The starting design was a nanobody (VHH) modelled against a mostly helical surface of an HPt domain-containing protein from Pseudoalteromonas.

Target: MDISNLDRLQVLNEQVMHELLGDDESEINNFRQQFLQQAKSSLQKIASFYREQQFKQIKDEAHYLKTSAKAIGAERCAYYLQQLEDASLALDKAQCKNHIQSLSNEIKGVFRACSTQK

Starting binder: EVQLVESGGGVVQPGGSLRLSCAASGFTSIPEYSYWYRQAAGIERELIARISSSGKLYYVDSVKGRFTISRDNSENTMYLQMNSLRAEDTGLYYCAKLGTPPGGSSFGTIWGQGTLVTVSS

Structure prediction before any mutation:
């Protein structure tokens, strides 16, 4: 998946989970909630690592959450997680801050999308 | 660490059969969804078969009636029986599972490296 073109990326691409789980809506919901719980925890860890300039830990946490973001079709989250991973490898603190802020906003977007789909 | 290793690919004539295997190793919290994908030259990777945690089966229309996905839980192995093979079935075949890697805190799709199937006369 090419996640470098932000305008084509969806907040939540529902076809991804339907391909993986079929029409099992309760399992789709379960994985979406697991992502949201993990995303909240990961964002808190990343913010702490950012304040302590622990770039390797930012990279590792971003990489782990990106895996789940891709699996649930959270394409914009996956994009910013990749950008954060790259900025951390480059030791670019200013870009890490920008991408953490964008990621926080996109996680809220996923939460809203999941809350309107019971 | 979880590894998926495909085997059973090869060269076969149209109308022939092959049985692909996918062995999972190094995983203790086994993902319950298992998949076969294929990728032909110049085409995006395509889901061709899935078996759910409850044993529910899915096949893409182009393989229905010719391919059968199955699993052997005692061997932690998944299979794809391919019958009545056609030239358009030529491609790289991947197994995949949805799961959490050992030592990881998040879930994702775990992929094998692929096994090549060539259908030619």
């Amino acid at each position: 998946m090419d996640i470098s073109n932000l305008d084509r990326l969806q907040v939540l691409n529902e076809q991804v989970m339907h391909e993986l789980l079929g029409d099992d809506e309760s399992e789709i919901n379960n994985f979406r909630q697991q992502f949201l719980q993990q995303a909240k925890s990961s964002l808190q860890k990343i913010a702490s690592f950012y304040r302590e300039q622990q770039f390797k830990q930012i990279k590792d946490e971003a990489h782990y959450l990106k895996t789940s973001a891709k699996a649930i079709g959270a394409e914009r989250c996956a994009y910013y997680l990749q950008q954060l991973e790259d900025a951390s490898l480059a030791l670019d603190k200013a870009q890490c801050k920008n991408h953490i802020q964008s990621l926080s906003n996109e996680i809220k977007g996923v939460f809203r999308a999941c809350s309107t789909q019971k | 660490e979880v590894q998926l290793v495909e085997s059973g690919g090869g060269v076969v004539q149209p109308g022939g059969s092959l049985r692909l295997s996918c062995a999972a190793s190094g995983f203790t919290s086994i993902p319950e969804y298992s998949y076969w994908y294929r990728q032909a030259a110049g085409i995006e990777r395509e889901l061709i078969a899935r078996i759910s945690s409850s044993g529910k089966l899915y096949y893409v229309d182009s393989v229905k009636g010719r391919f059968t996905i199955s699993r052997d839980n005692s061997e932690n192995t998944m299979y794809l029986q391919m019958n009545s093979l056609r030239a358009e079935d030529t491609g790289l075949y991947y197994c995949a599972k949805l799961g959490t890697p050992p030592g990881g805190s998040s879930f994702g799709t775990i992929w094998g490296q692929g096994t090549l199937v060539t259908v030619s006369s």

All structures and binding effects here were computed, not measured. Numbering runs sequentially along each chain, without an antibody scheme.

The binder's CDR3 placed F107 among target F31, Q34, F35, S68, A71 and I72. Binder Y33 and Y35 (CDR1) met target L21 and L20, respectively, while R50 (CDR2) and framework Y37 and L47 gathered around target E19.

## Mutant 1

T100Y/S105T/S106Y changed CDR3. T100 had no steady contact, S105 grazed target Q38, and S106 hydrogen-bonded to the target's Y64 backbone. With these substitutions applied, binding was predicted to strengthen, and the mutant became the running best.

Y106 lay against target Q38, Y64 and L65 and hydrogen-bonded to S42 and E61. T105's backbone bonded to target Q38, while Y100 made only glancing contact. The greater reach of Y106 plausibly helped, though its effect was not isolated.

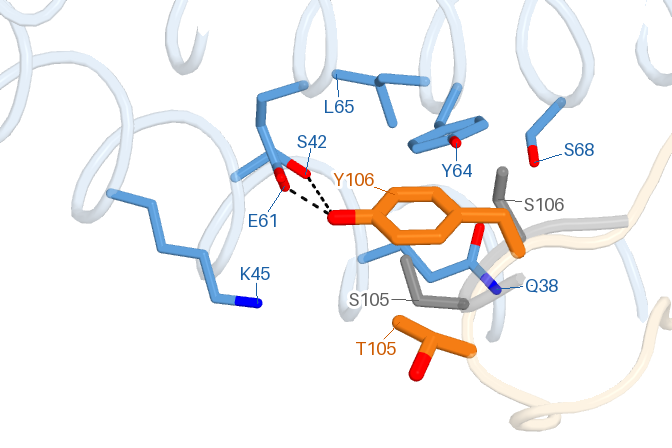
S106Y and S105T near target Q38, S42, E61 and Y64, with old side chains gray, new ones orange and target residues blue. Only one of the repeated predictions is pictured each time, with dashes for its possible hydrogen bonds; the discussion ignores those that don't recur across predictions.

## Mutant 2

T28L/G108A replaced a CDR1 threonine without steady contacts and a CDR3 glycine that brushed target T67 and A71. Affinity was estimated to be higher than that of the running best, and both substitutions were kept.

A108 rested on target T67, while L28 remained unengaged. Binder P31 and Y33 gained contact with target F31, and Y33 bonded to target E27. Alanine's methyl may have filled a small gap.

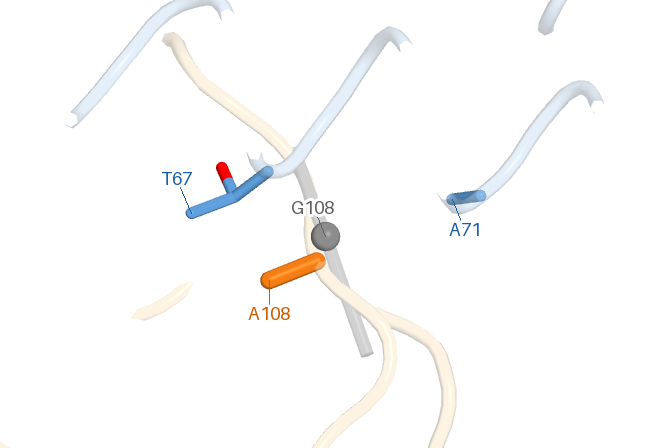
G108A beside target T67 and A71.

## Mutant 3

Y106G/F107Y altered the tyrosine reaching target S42 and E61 and the phenylalanine lodged against target F31 and I72. Predicted affinity decreased sharply, and the running best stood.

G106 scarcely reached the target, while Y107 kept much of the packing and bonded to the target's F31 backbone. That bond probably could not repay the loss of a whole ring.

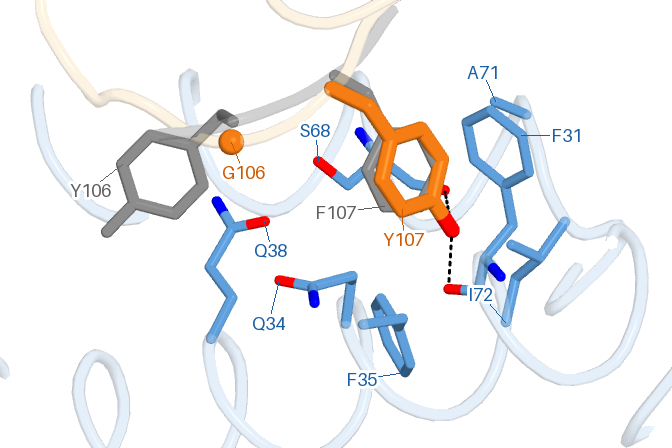
F107Y and Y106G with target F31, Q38, S68 and I72.

## Mutant 4

L98F/Y106G/F107Y repeated that pair and enlarged CDR3's L98, which touched target L20 and F31. Carrying all three, the binder was expected to bind far worse than the running best, and was dropped.

F98 additionally reached target M17, L21 and A71, but G106 again offered little. Broader packing at one site apparently did not compensate for emptying another.

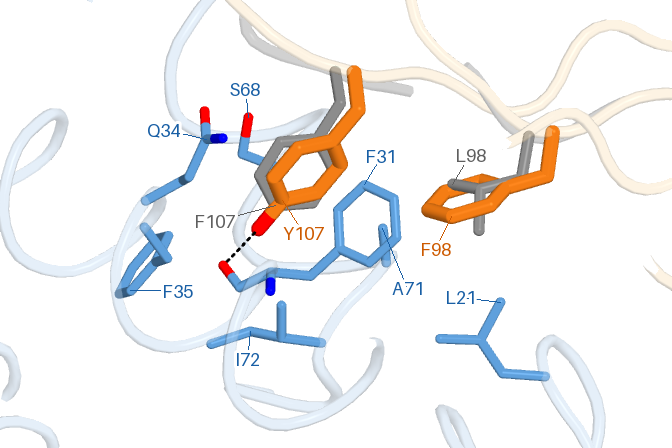
F107Y and L98F among target L21, F31, S68 and A71.

## Mutant 5

P31S/Y106T/A108G changed CDR1's proline on target F31, the tyrosine on target Y64 and L65, and the alanine on target T67. When it was applied, modelled binding weakened greatly, so nothing was kept.

T106 touched target Q38 and Y64 and bonded to S68, but missed S42 and E61. S31 disengaged and G108 made only faint contact, so several losses may have added up.

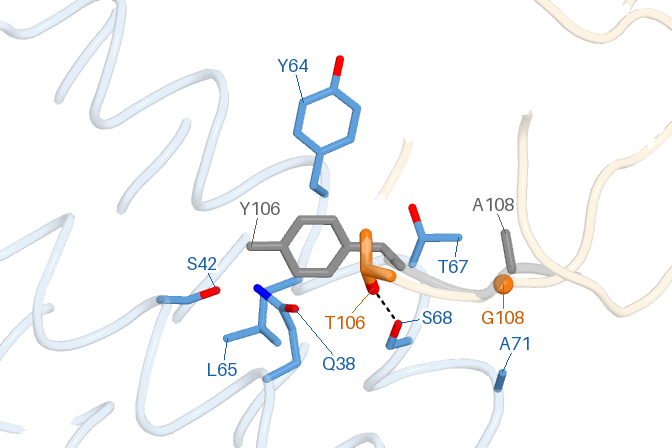
Y106T and A108G near target Q38, Y64, T67 and S68.

## Mutant 6

Before Y33A/R50S/Y106F, Y33 contacted target L21, E27 and F31, R50 bonded to the target's E19 backbone, and Y106 to target S42 and E61. Estimated affinity was far below the running best's, and the mutant was discarded.

F106 preserved ring packing but lost both hydrogen bonds, while A33 and S50 largely withdrew. The missing hydroxyl may have mattered, but so may either truncation.

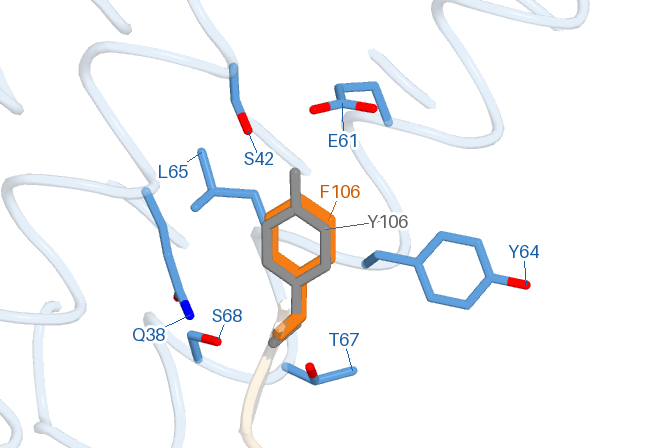
Y106F with target S42, E61, Y64 and L65.

## Mutant 7

Y100I/Y106P/T109I replaced tyrosines lying on target F31 and Y64, respectively, and a CDR3 threonine skimming target L20 and A71. Affinity was predicted to fall steeply, leaving the running best unchanged.

I109 settled onto target L20 and A71, but I100 only grazed target Q34. P106 lacked the tyrosine's hydrogen bonds and may also have constrained the loop.

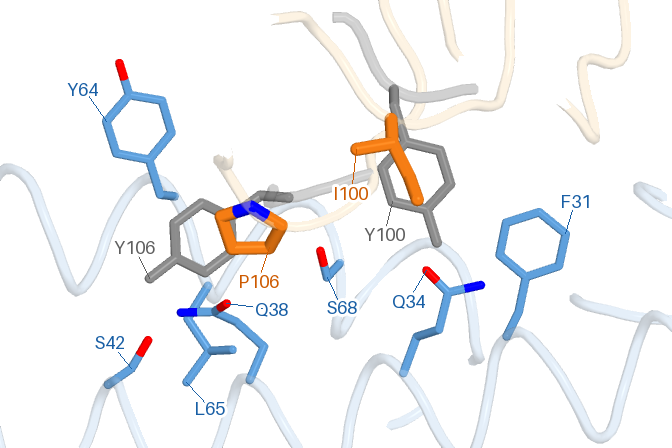
Y106P and Y100I near target F31, Q34, Q38 and Y64.

## Mutant 8

Y35W/R50Y exchanged residues bonded to the target backbone at L20 and E19, respectively. Carrying the pair, the binder was modelled to bind much worse, and was set aside.

W35 kept its backbone bond and packed more widely, while Y50 engaged target L21 and D24. However, Y37's hydrogen bond and L47's contact with target E19 disappeared, suggesting that the bulky rings shifted the binder.

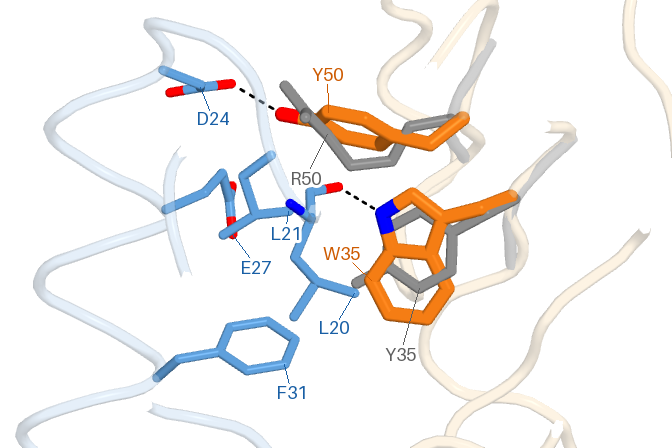
R50Y and Y35W near target L20, L21 and D24, with the old binder laid onto the new pose.

## Mutant 9

L98F/Y106G changed the leucine on target L20 and F31 and the tyrosine spanning target Q38, Y64 and L65. With both applied, binding was expected to weaken greatly, and neither was retained.

F98 packed broadly, but G106 hardly touched the target. Since F107 was intact, F107Y was not needed for a large predicted loss; Y106G, shared with mutants 3 and 4, was the likeliest cause.

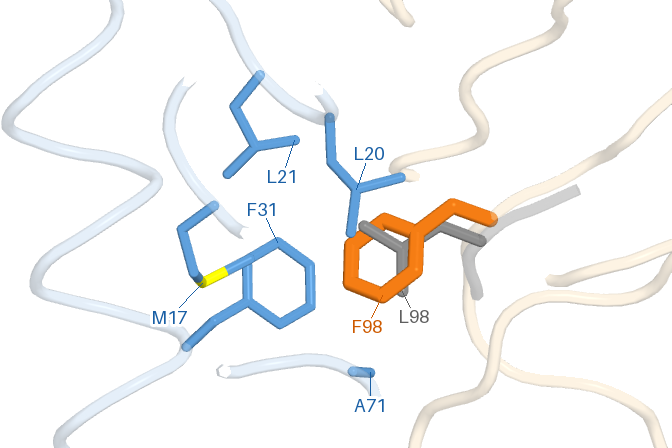
L98F among target M17, L20, L21, F31 and A71.

## Mutant 10

Y33F/R50L altered residues hydrogen-bonded to target E27 and the E19 backbone, respectively. This variant's affinity was estimated to be much lower, so the running best remained.

F33 kept its packing without the bond, L50 had no steady partner, and framework contacts with target E19 were lost. Hydrophobic replacements seemed poorly suited to these polar partners.

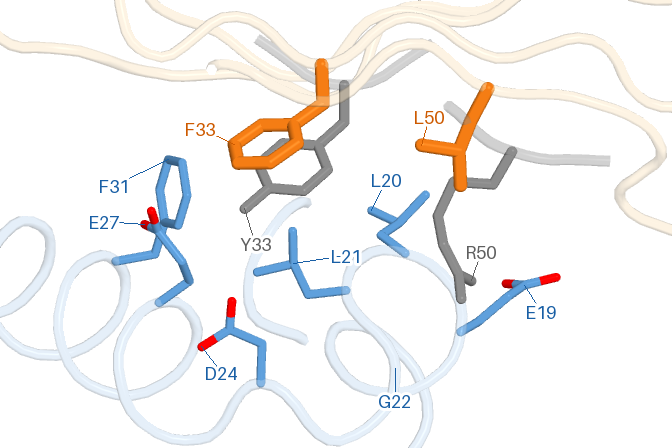
Y33F and R50L near target E19, L21, E27 and F31.

## Mutant 11

In P31K/S34G/L98F, the original P31 and L98 both touched target F31, while CDR1's S34 had no steady contact. Predicted affinity decreased, and the mutant was dropped.

F98 again spread across the hydrophobic patch, but K31 and G34 lacked steady contacts, and Y33 left target E27 and F31. Removing proline and adding glycine may have loosened CDR1.

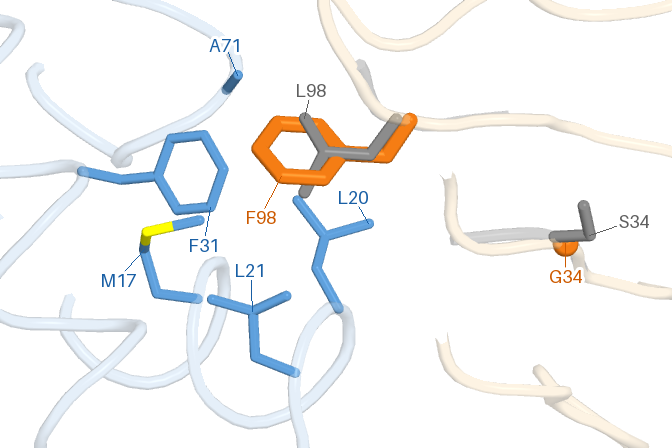
L98F and S34G with target M17, L20, L21 and F31.

## Mutant 12

L98F/P101L/T109V lay within CDR3. L98 touched target L20 and F31, P101 had no steady partner, and T109 brushed target L20 and A71. Carrying these substitutions, the binder was predicted to bind better, and became the running best.

F98 contacted target M17, L21, F31 and A71, L101 reached target Y64, and V109 covered target L20. Together, with Y106 intact, these hydrophobic contacts apparently outweighed losses that included Y33's bond to target E27.

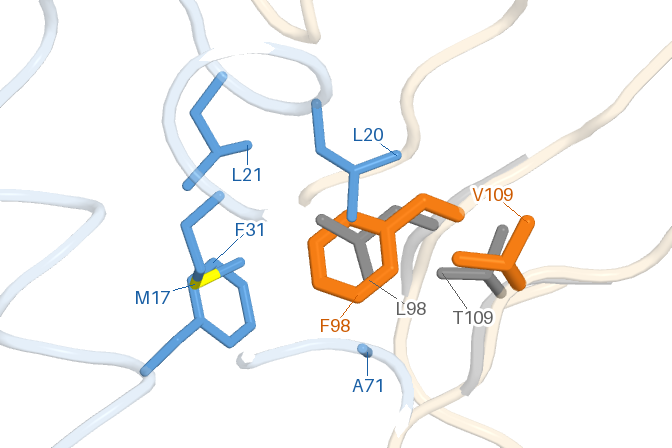
L98F and T109V among target M17, L20, F31 and A71.

## Mutant 13

Y35M/R50N replaced the residues bonded to the target's L20 and E19 backbones. When it was applied, computed binding weakened relative to mutant 12, which was retained.

M35 only skimmed target L20, whose backbone now bonded to N50, and Y37's bond moved from the side chain to the backbone of target E19. New bonds to target D24 seemingly fell short of compensating.

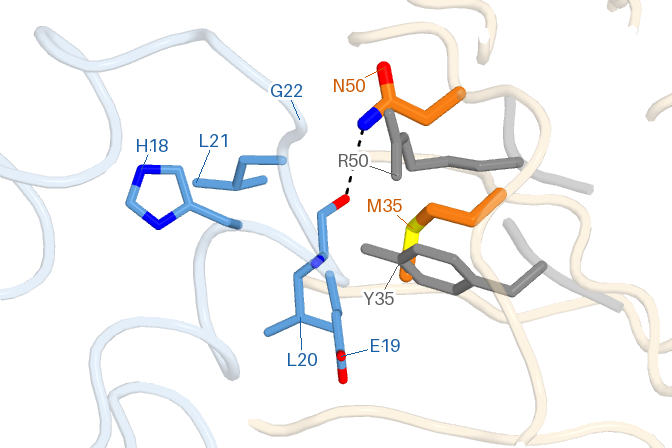
R50N and Y35M beside target E19, L20 and L21.

## Mutant 14

E32D/S53P/Y106R changed two residues without steady contacts, in CDR1 and CDR2, and the tyrosine bonded to target Q38, S42 and E61. Affinity was expected to drop sharply, and nothing was carried forward.

R106 touched only target Y64, L101 lost that same partner, and F107 lost backbone bonds to target T67 and S68. Arginine formed no salt bridge with target E61 and probably fitted less well than a ring.

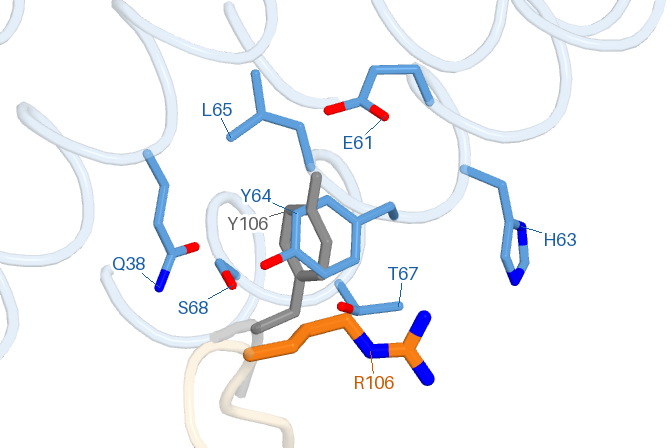
Y106R near target Q38, E61, Y64 and S68.

## Mutant 15

T105G/Y106N/A108G shortened side chains resting on target Q38, Y64 and T67, respectively. Carrying them, the binder was predicted to bind worse than the running best, and was discarded.

G105's backbone bonded to target Q38, while G108 made little contact. N106 bonded to target S68 and the Y64 backbone but appeared too short to reach S42 and E61.

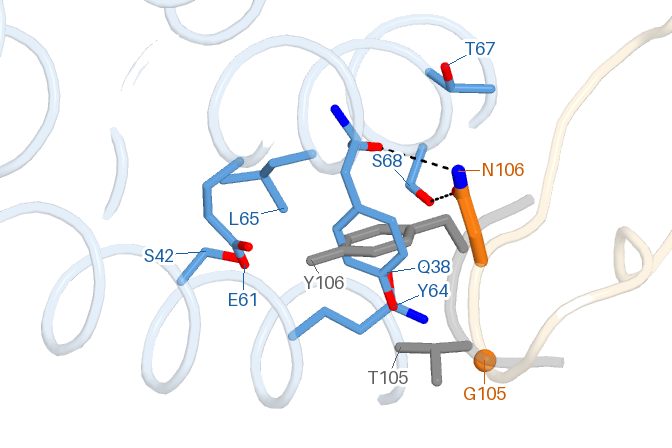
Y106N and T105G with target Q38, Y64 and S68.

## Mutant 16

P31K/S34G/Y106N replaced the proline on target F31, an unengaged serine and the tyrosine reaching target S42 and E61. With these applied, modelled binding weakened, and the running best stood.

K31 and G34 had no steady partners, while N106 bonded to target Y64, T67 and S68. Those bonds may explain why both asparagine mutants suffered less than others replacing Y106, although the accompanying substitutions differed.

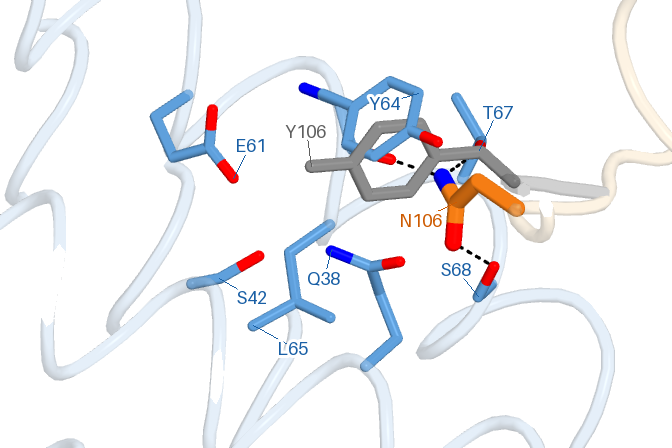
Y106N beside target Y64, T67 and S68.

## Final design

Mutant 12 was the overall best, predicted to bind far better than the start through a confidently modelled interface. It carried T28L/L98F/T100Y/P101L/S105T/S106Y/G108A/T109V.

Final binder: EVQLVESGGGVVQPGGSLRLSCAASGFLSIPEYSYWYRQAAGIERELIARISSSGKLYYVDSVKGRFTISRDNSENTMYLQMNSLRAEDTGLYYCAKFGYLPGGTYFAVIWGQGTLVTVSS

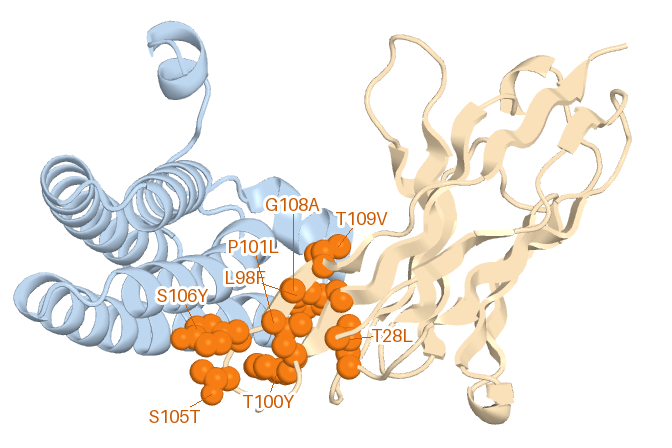
The whole final complex, with the target pale blue, the binder pale orange and side chains differing from the start as orange spheres.

The predictions favored an aromatic pair in CDR3: Y106, combining packing on target Y64 and L65 with hydrogen bonds to S42 and E61, and F107, seated against target F31, A71 and I72. Around them, they favored hydrophobic F98, L101 and V109 and a small A108, although substitutions always came in groups and individual contributions remained uncertain.

Elsewhere, they favored keeping binder P31 and Y33 against target F31 and L21, and binder Y35, Y37, L47 and R50 around target E19 and L20. They argued against loosening CDR1 and, most consistently, against replacing Y106 or R50: every mutant that replaced either was predicted to bind worse, even when it gained other contacts.